# Minibinder variants against an oxysterol-binding protein

The target is an oxysterol-binding protein from Hyphomicrobiales.

Target sequence: MRKLILSLALLGLAAVPATAQSIGGTYTVAGTNFDGSSYGGEATITLTSETTCTIHWETGGSSSDGICMRNDNAFSAGYAMGKEIGLVVYKVEKDGSLHGLWTIAGKDGNGTEVLTPKK

Starting binder sequence: QSEKFDFEHVYKVMKKQAKDFSDENVKKHAEYFKKLAKILKDEEMRDIAELMAEMFERVLKERS

Folding the sequences together gives this model.
Amino acid sequence: MRKLILSLALLGLAAVPATAQSIGGTYTVAGTNFDGSSYGGEATITLTSETTCTIHWETGGSSSDGICMRNDNAFSAGYAMGKEIGLVVYKVEKDGSLHGLWTIAGKDGNGTEVLTPKK
Amino acid sequence: QSEKFDFEHVYKVMKKQAKDFSDENVKKHAEYFKKLAKILKDEEMRDIAELMAEMFERVLKERS
Repeated sequence: MRKLILSLALLGLAAVPATAQSIGGTYTVAGTNFDGSSYGGEATITLTSETTCTIHWETGGSSSDGICMRNDNAFSAGYAMGKEIGLVVYKVEKDGSLHGLWTIAGKDGNGTEVLTPKK
Repeated sequence: QSEKFDFEHVYKVMKKQAKDFSDENVKKHAEYFKKLAKILKDEEMRDIAELMAEMFERVLKERS
């Protein structure tokens, strides 16, 4: 008696495919610091639900971890970097790239960051 | 309370990026991070979630 076969796996996967609104995966990072200087690296977005995630950056020889959420074209993350707390808000573009402004709590200024999907 | 004084700066920067997001967009982000702030066990991650929630809540309130 296999009642579970009818219900979930096909419908759940088909109904909310990561491909339609998925931001999970690895990204090339291109950003600017508060002073306008450039930095680069990689970021990895790991989905924790259809619209929620964790994100890990490896940029400029250091790393940061954040909690994130996406709804429609808005993607936001709060992150820790050492003892500092940062926030970033990205606009999600049709090509899957993310274009953001970020700042660090306690510091005047902001940077920019573009995440470009890898492959 | 190392981070509570930084909200105004964070808000000032982030509201520019969030300016064109729909009210529903902003509300869902605020609600999500508010929920996280209530259930996360790690103090640092709770503080991050609270800051995110406060930022989006204020964006929404100032539109009215």

All structures and binding effects here are computed estimates that await experimental confirmation.

## Step 1: V10N, Q17M, K28M

Under the V10N/Q17M/K28M variant, interaction with the target is predicted to be largely unaffected. In binder helix 1, Asn10 gives up valine's contact with target Leu87 but hydrogen-bonds to Thr103 and the nearby backbone. Binder Met17 loses glutamine's backbone hydrogen bonds while staying against target Val89 and Leu101, and Met28 in helix 2 still meets target Asn71. Gains and losses may cancel, and the starting design remains the parent sequence.

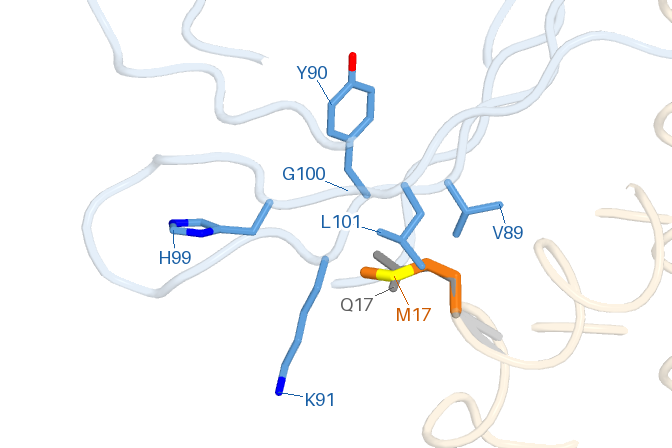
Q17M beside target Val89, His99 and Leu101, with the old side chain gray, the new one orange and target residues blue. These views use one predicted model apiece and draw its polar contacts as dashes; the description keeps to bonds found in a majority of the models.

## Step 2: I48K

The I48K variant's affinity for the target is estimated to be lower than that of the parent sequence. Binder Ile48, in helix 3, rests on a largely nonpolar patch that includes target Ile67, Ala80 and Ile85. The variant cannot be placed reliably, but burying a charge there would plausibly be costly. Ile48 stays.

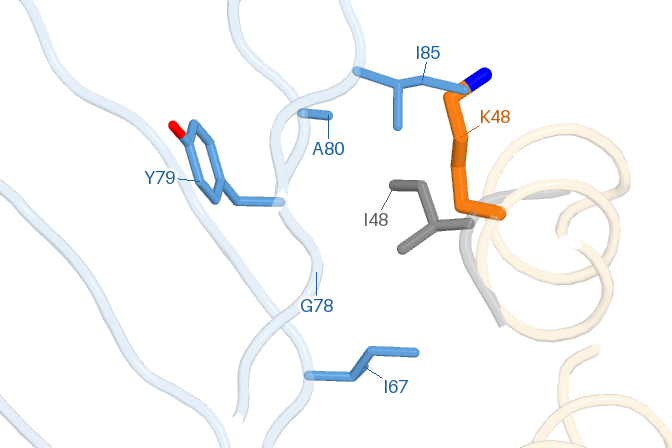
I48K laid onto the parent's pose, near target Ile67, Ala80 and Ile85.

## Step 3: F21D, K28E, L51M

For F21D/K28E/L51M, the computed result is a loss of binding relative to the parent sequence. The parent's loop residue Phe21 lies against target Ala74 and Val89, its Lys28 against target Asn71, and its Leu51 against target Leu87. Aspartate seems a poor substitute for a ring on nonpolar side chains, though the new pose is uncertain and no mutation is isolated. None is kept.

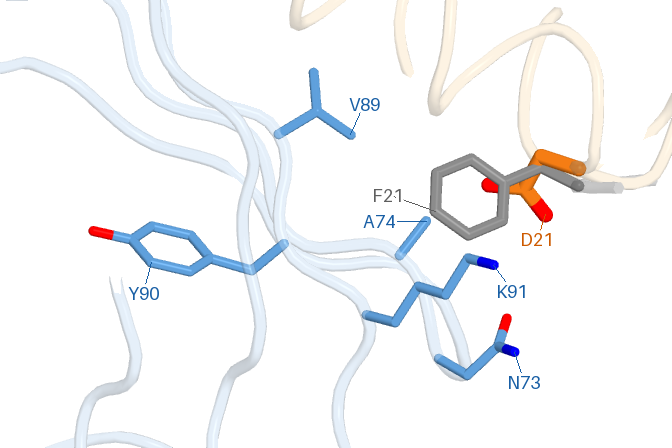
F21D laid onto the parent's pose, near target Ala74, Val89 and Lys91.

## Step 4: V10F

The model says V10F weakens the interface with the target. Binder Val10 fits among target Leu87, Thr103 and Ala105. No dependable pose emerges with phenylalanine, whose rigid ring may be too bulky for that space. Valine stays.

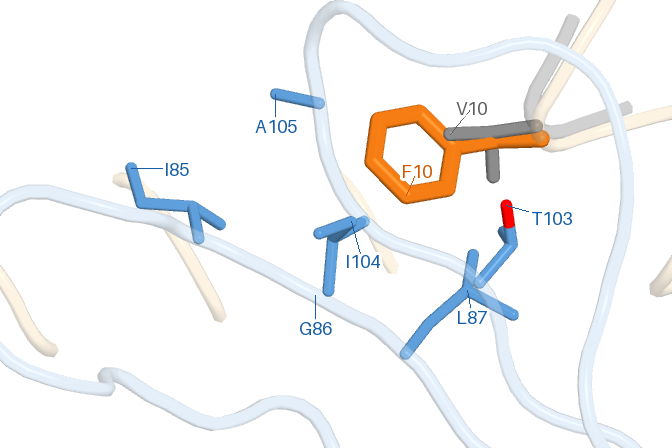
V10F beside target Leu87, Thr103 and Ala105.

## Step 5: F5Y

Relative to the parent sequence, F5Y is predicted to bind far better. Phe5, in the binder's N-terminal loop, has no stable target contact, whereas Tyr5 settles against target Ile85 and Ala105. The added hydroxyl shows no hydrogen bond to the target, so it may instead favour a ring position that packs well. F5Y enters the parent sequence.

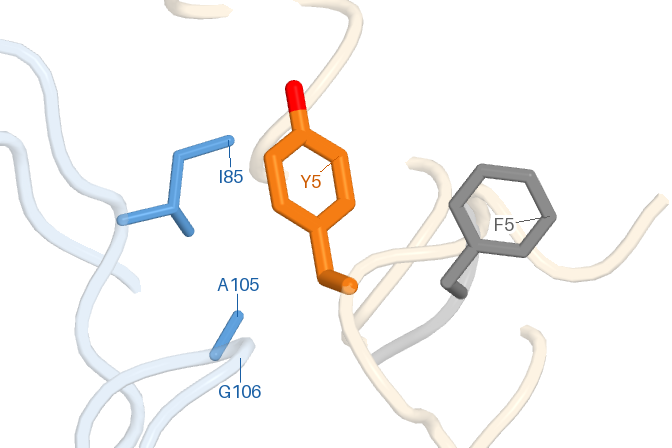
F5Y beside target Ile85, Ala105 and Gly106.

## Step 6: F21Y, H29F

With F21Y and H29F, the binder is expected to bind the target far less avidly. His29, in binder helix 2, hydrogen-bonds to target Ser76 and the Ala74 backbone, which a phenylalanine side chain cannot do. Binder Tyr21 adds a hydroxyl to the ring that meets target Val89. With the pose unresolved, either could be responsible, and both are dropped.

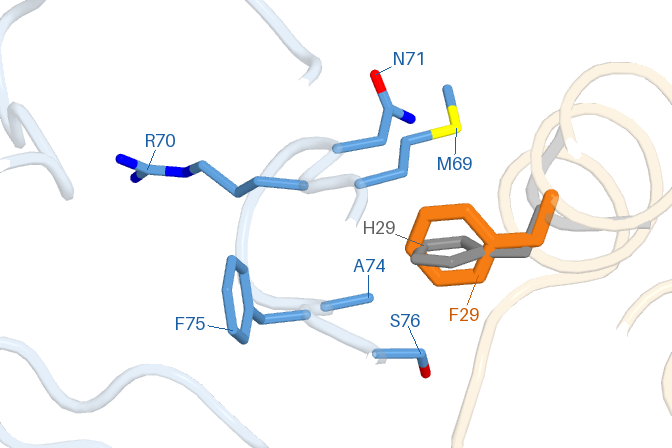
H29F beside target Met69, Ala74 and Ser76.

## Step 7: A49E

Under the A49E variant, interaction with the target is predicted to be strongly disfavoured. Ala49, in binder helix 3, only grazes target Ile67. The variant has no trustworthy pose, but a longer, charged side chain may crowd this nonpolar spot or disturb the binder's own helices. Alanine stays.

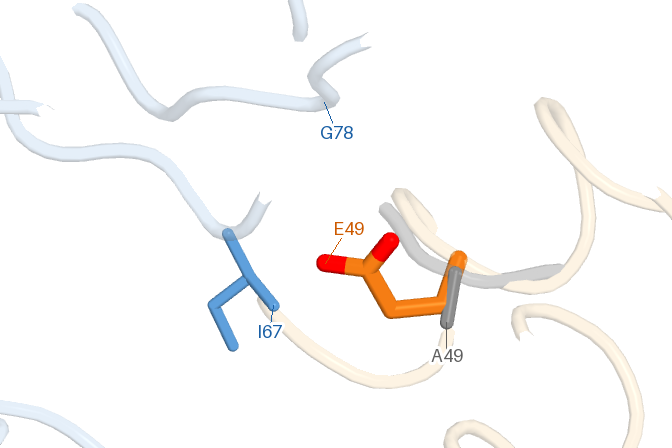
A49E beside target Ile67 and Gly78.

## Step 8: Y5M, N25Y, K28T

The Y5M/N25Y/K28T variant's affinity is estimated to be far lower than that of the parent sequence. It removes the binder's Tyr5 ring from target Ile85 and Ala105, replaces the helix 2 asparagine that hydrogen-bonds to target Asn71 and Asn73, and shortens binder residue 28. The new contacts are uncertain, although step 5 makes the loss of tyrosine a reasonable suspect. The parent stands.

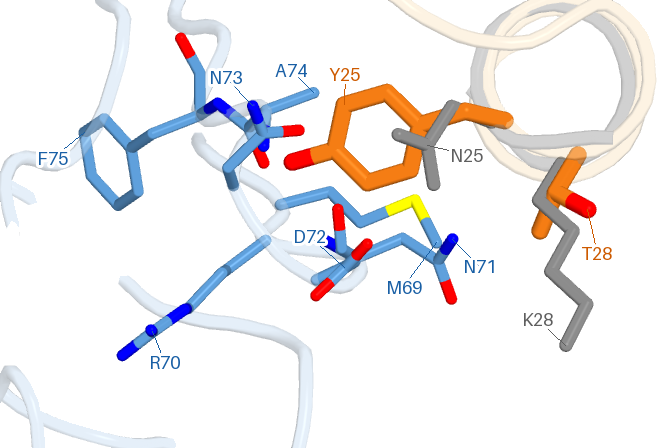
N25Y and K28T laid onto the parent's pose, near target Asn71, Asp72 and Asn73.

## Step 9: F33Y, E44K

For F33Y/E44K, the computed result is a gain in binding over the parent sequence. Tyr33, in binder helix 2, keeps the contact with target Ile67 and adds hydrogen bonds to the Ser76 side chain and backbone. Lys44, in binder helix 3, stays on target Ala80 and bonds to the backbone of Gly82 and Lys83. These bonds may outweigh losses elsewhere, including a salt bridge from binder Asp20 to target Lys91. Both mutations are carried forward, their separate shares unknown.

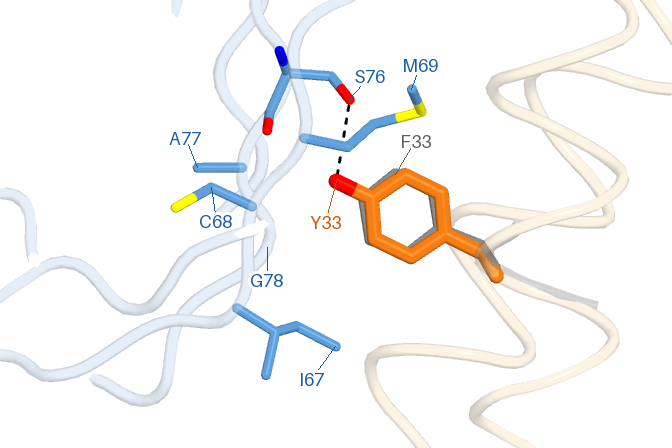
F33Y beside target Ile67 and Ser76.

## Step 10: V10L, Q17G, M55L

The model says V10L/Q17G/M55L strengthens the interface. Binder Leu10 keeps valine's partners, target Leu87 and Ala105. Gly17 loses glutamine's bonds to the target backbone, and Leu55 in helix 3 only brushes target Leu87. Elsewhere, binder Lys16 gains contact with target Leu101, and binder Asn25 bonds to target Asp72. Contacts at the mutated sites do not explain the gain, so a small repositioning may contribute. All three join the parent sequence.

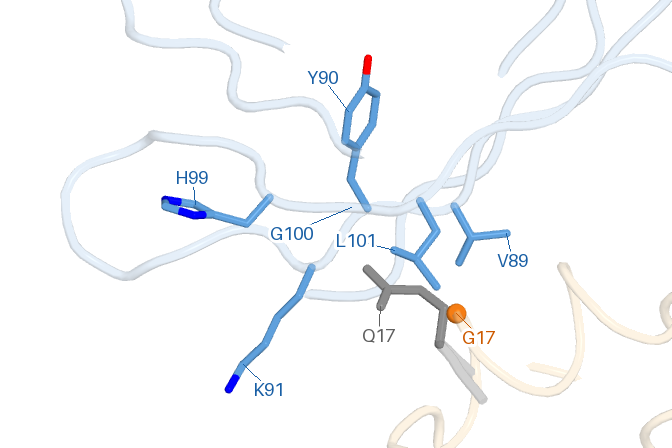
Q17G beside target Val89, His99 and Leu101.

## Step 11: L10M, H29V

Relative to the parent sequence, L10M/H29V is predicted to bind far worse. Binder Met10 adds contact with target Gly86 and Thr103, but binder Val29 loses histidine's hydrogen bonds to target Ala74 and Ser76. The binder's Tyr5 also leaves its patch. Together with step 6, this suggests that His29 matters. Neither mutation is kept.

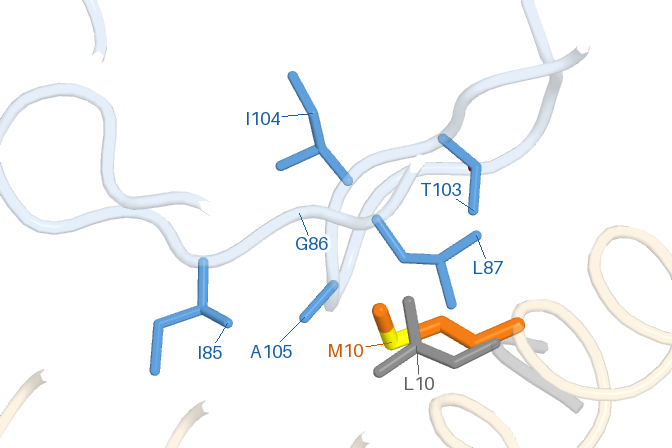
L10M beside target Gly86, Leu87, Thr103 and Ala105.

## Step 12: H9K, N25D

With H9K and N25D, the binder is expected to bind much as before. In helix 1, Lys9 exchanges histidine's hydrogen bonds to target Thr103, Lys107 and Gly109 for a salt bridge with Asp108, which may compensate. Binder Asp25 bonds to target Asn71 but sits near the like charge of Asp72. The parent is unchanged.

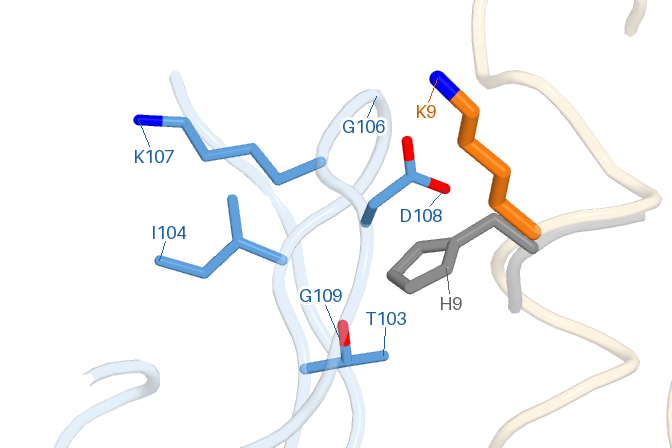
H9K beside target Thr103, Lys107, Asp108 and Gly109.

## Step 13: F21V, K28Y, F56R

Under the F21V/K28Y/F56R variant, interaction is predicted to be strongly disfavoured. Binder Val21 meets target Asn71 instead of the Ala74, Val89 and Tyr90 patch that phenylalanine covers. Binder Tyr28 makes little contact, and Arg56 in helix 3 replaces packing against target Ser76 with a hydrogen bond. Losing either phenylalanine could account for the drop. All three mutations are set aside.

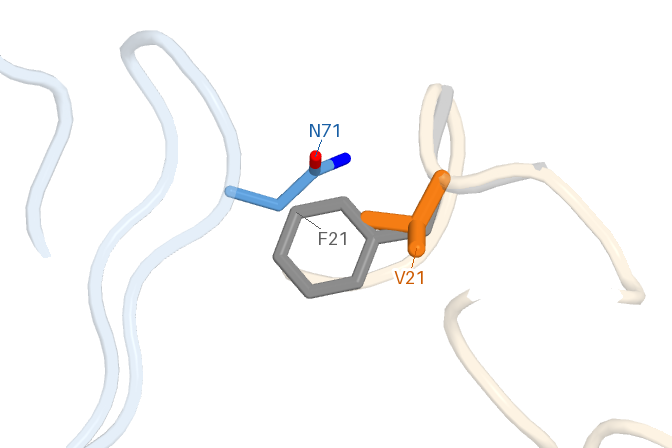
F21V near target Asn71, with the old binder laid onto the new pose.

## Step 14: Y5W, H9K, G17I

The Y5W/H9K/G17I variant's affinity is estimated to be far below that of the parent sequence. Binder Trp5 still meets target Ile85 and Ala105, and binder Ile17 gains packing against target Val89 and Leu101. Binder Lys9, however, loses histidine's hydrogen bonds without forming the salt bridge of step 12, and Asn25 lets go of target Asp72. The bulkier side chains may shift the binder away from these polar partners. The parent stands.

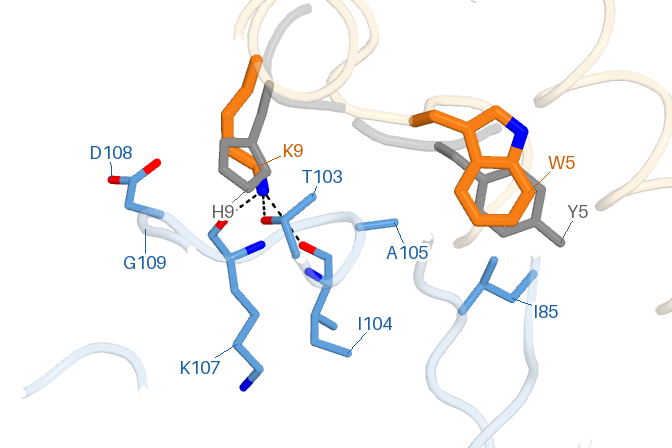
H9K and Y5W beside target Ile85, Thr103, Ala105 and Asp108.

## Step 15: M14Y, F21H

For M14Y/F21H, the computed result is a large loss of binding. Tyr14, in binder helix 1, keeps target Leu87 and adds Val89. Binder His21 bonds to the target's Tyr90 backbone but loses phenylalanine's contact with Val89, while binder Asn25 and Tyr32 lose hydrogen bonds to the target. A more polar ring at 21 or crowding at 14 could be the cause, and neither is kept.

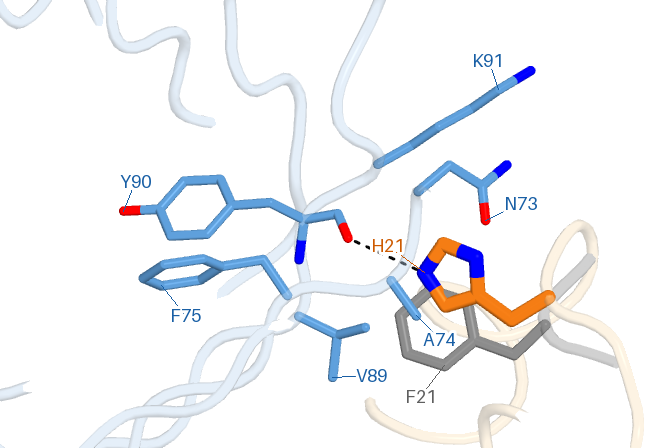
F21H beside target Ala74, Val89 and Tyr90.

## Step 16: L10M, N25D, Y32E

The model says L10M/N25D/Y32E leaves the interface about as strong as before. Binder Met10 and Asp25 repeat their contacts from steps 11 and 12. In helix 2, Glu32 gives up tyrosine's contacts with target Thr52 and Cys68, keeps Met69 and hydrogen-bonds to Thr51. Methionine's tolerance here points further toward H29V as the liability in step 11. The parent is retained.

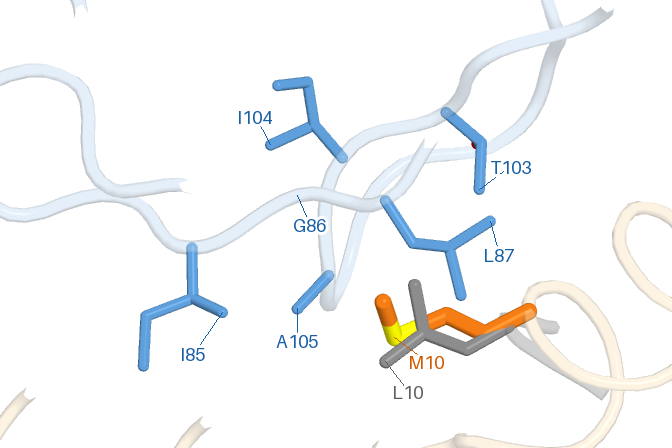
L10M beside target Leu87, Thr103 and Ala105.

## Step 17: A18L, K28M

Relative to the parent sequence, A18L/K28M is predicted to bind worse. Glancing contacts become firmer, with Leu18 in binder helix 1 against target Val89 and binder Met28 against target Asn71. However, binder Asn25 loses target Asp72, and binder Tyr32 loses packing against target Cys68. Since K28M is part of the neutral step 1, bulk at 18 is the likelier, though unproven, cause. Both are dropped.

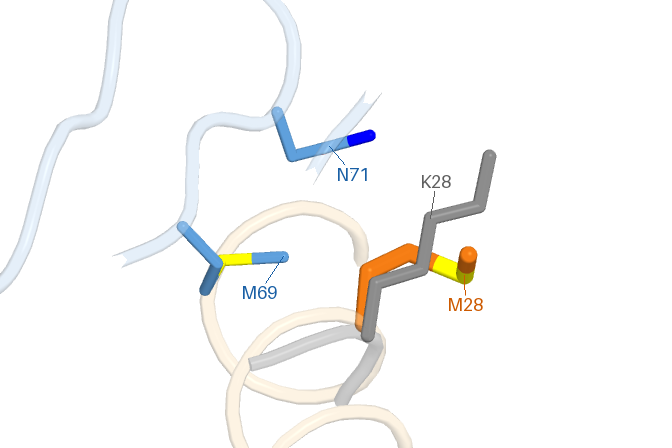
K28M beside target Met69 and Asn71.

## Step 18: L10H, F21I, K44V

With L10H, F21I and K44V, the binder is expected to bind far less avidly. Its His10 adds hydrogen bonds to the target backbone from Ile104 to Gly106. Binder Ile21, however, retains only target Ala74, Val44 loses lysine's bond to target Gly82, and Asn25 loses target Asp72 and Ala74. The new bonds apparently cannot offset these losses, and the parent stands.

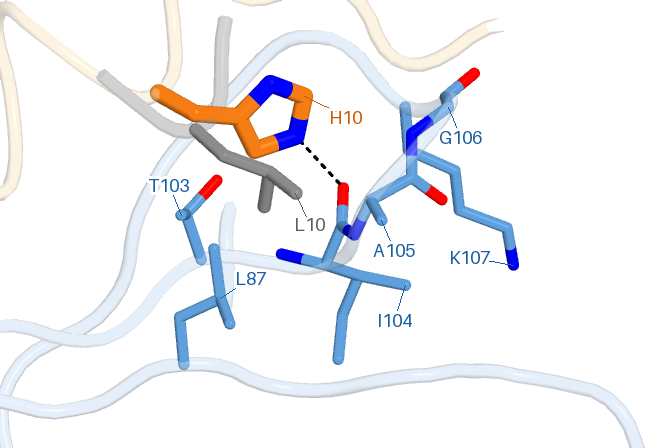
L10H beside target Leu87, Ile104, Ala105 and Gly106.

## Step 19: N25D, K28L

Under the N25D/K28L variant, interaction is predicted to be essentially unaffected. Binder Asp25 again trades a hydrogen bond with target Asp72 for one with Asn71, and binder Leu28 rests against that same asparagine. The added packing may balance repulsion between the aspartates. Neither mutation is carried forward.

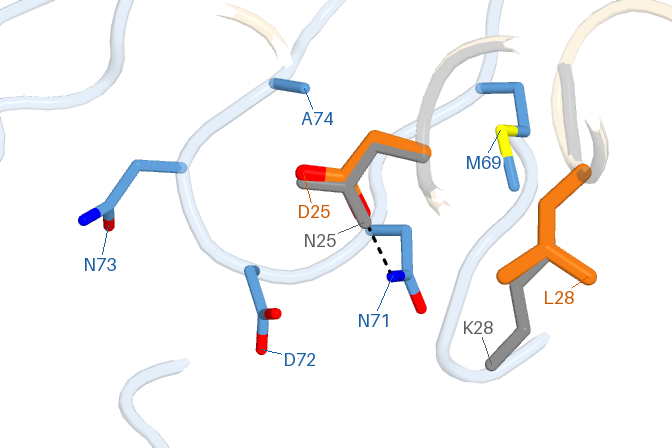
N25D and K28L beside target Asn71, Asp72 and Ala74.

## The resulting design

The best design is the parent sequence from step 10, carrying F5Y, V10L, Q17G, F33Y, E44K and M55L. It is predicted to bind far better than the start, with a confidently modelled interface.

Final sequence: QSEKYDFEHLYKVMKKGAKDFSDENVKKHAEYYKKLAKILKDEKMRDIAELMAELFERVLKERS

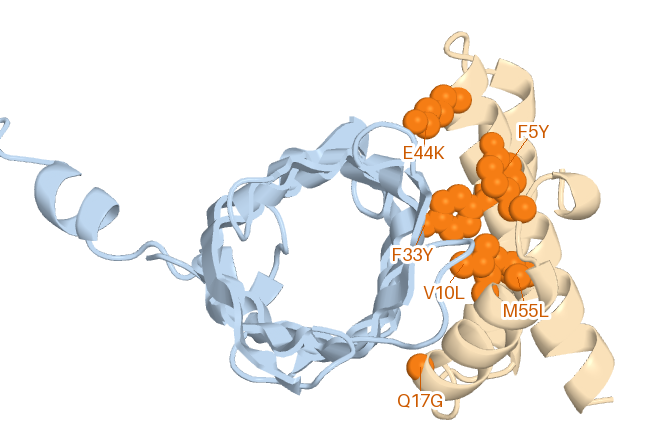
The whole final complex, with the target pale blue, the binder pale orange and side chains that differ from the start as orange spheres.

## What this target wants from a binder

The predictions favour nonpolar packing across the target's strands. Binder Tyr5 on target Ile85 and Ala105 is the only gain traced to a single mutation. Binder position 10 suits leucine or methionine against target Leu87, and position 48 suits isoleucine against target Ile67 and Ile85. Binder Phe21 covers target Ala74 and Val89, and every variant replacing it fares worse, although always alongside other mutations.

They also favour hydrogen bonds beside that packing, from binder His29 and Tyr33 to target Ser76 and from binder Lys44 to the target's Gly82 backbone. Binder positions 9, 25, 28 and 32 accept some substitutions, with 9, 25 and 32 each finding a new polar partner in the neutral variants.

The predictions argue against lysine at binder position 48, glutamate at 49 and phenylalanine at 10. Less directly, they argue against replacing Tyr5, Phe21 or His29, or adding bulk at 14 and 18. Extra contact at a mutated site is a poor guide on its own, since several variants gain it while losing both contacts elsewhere and predicted affinity.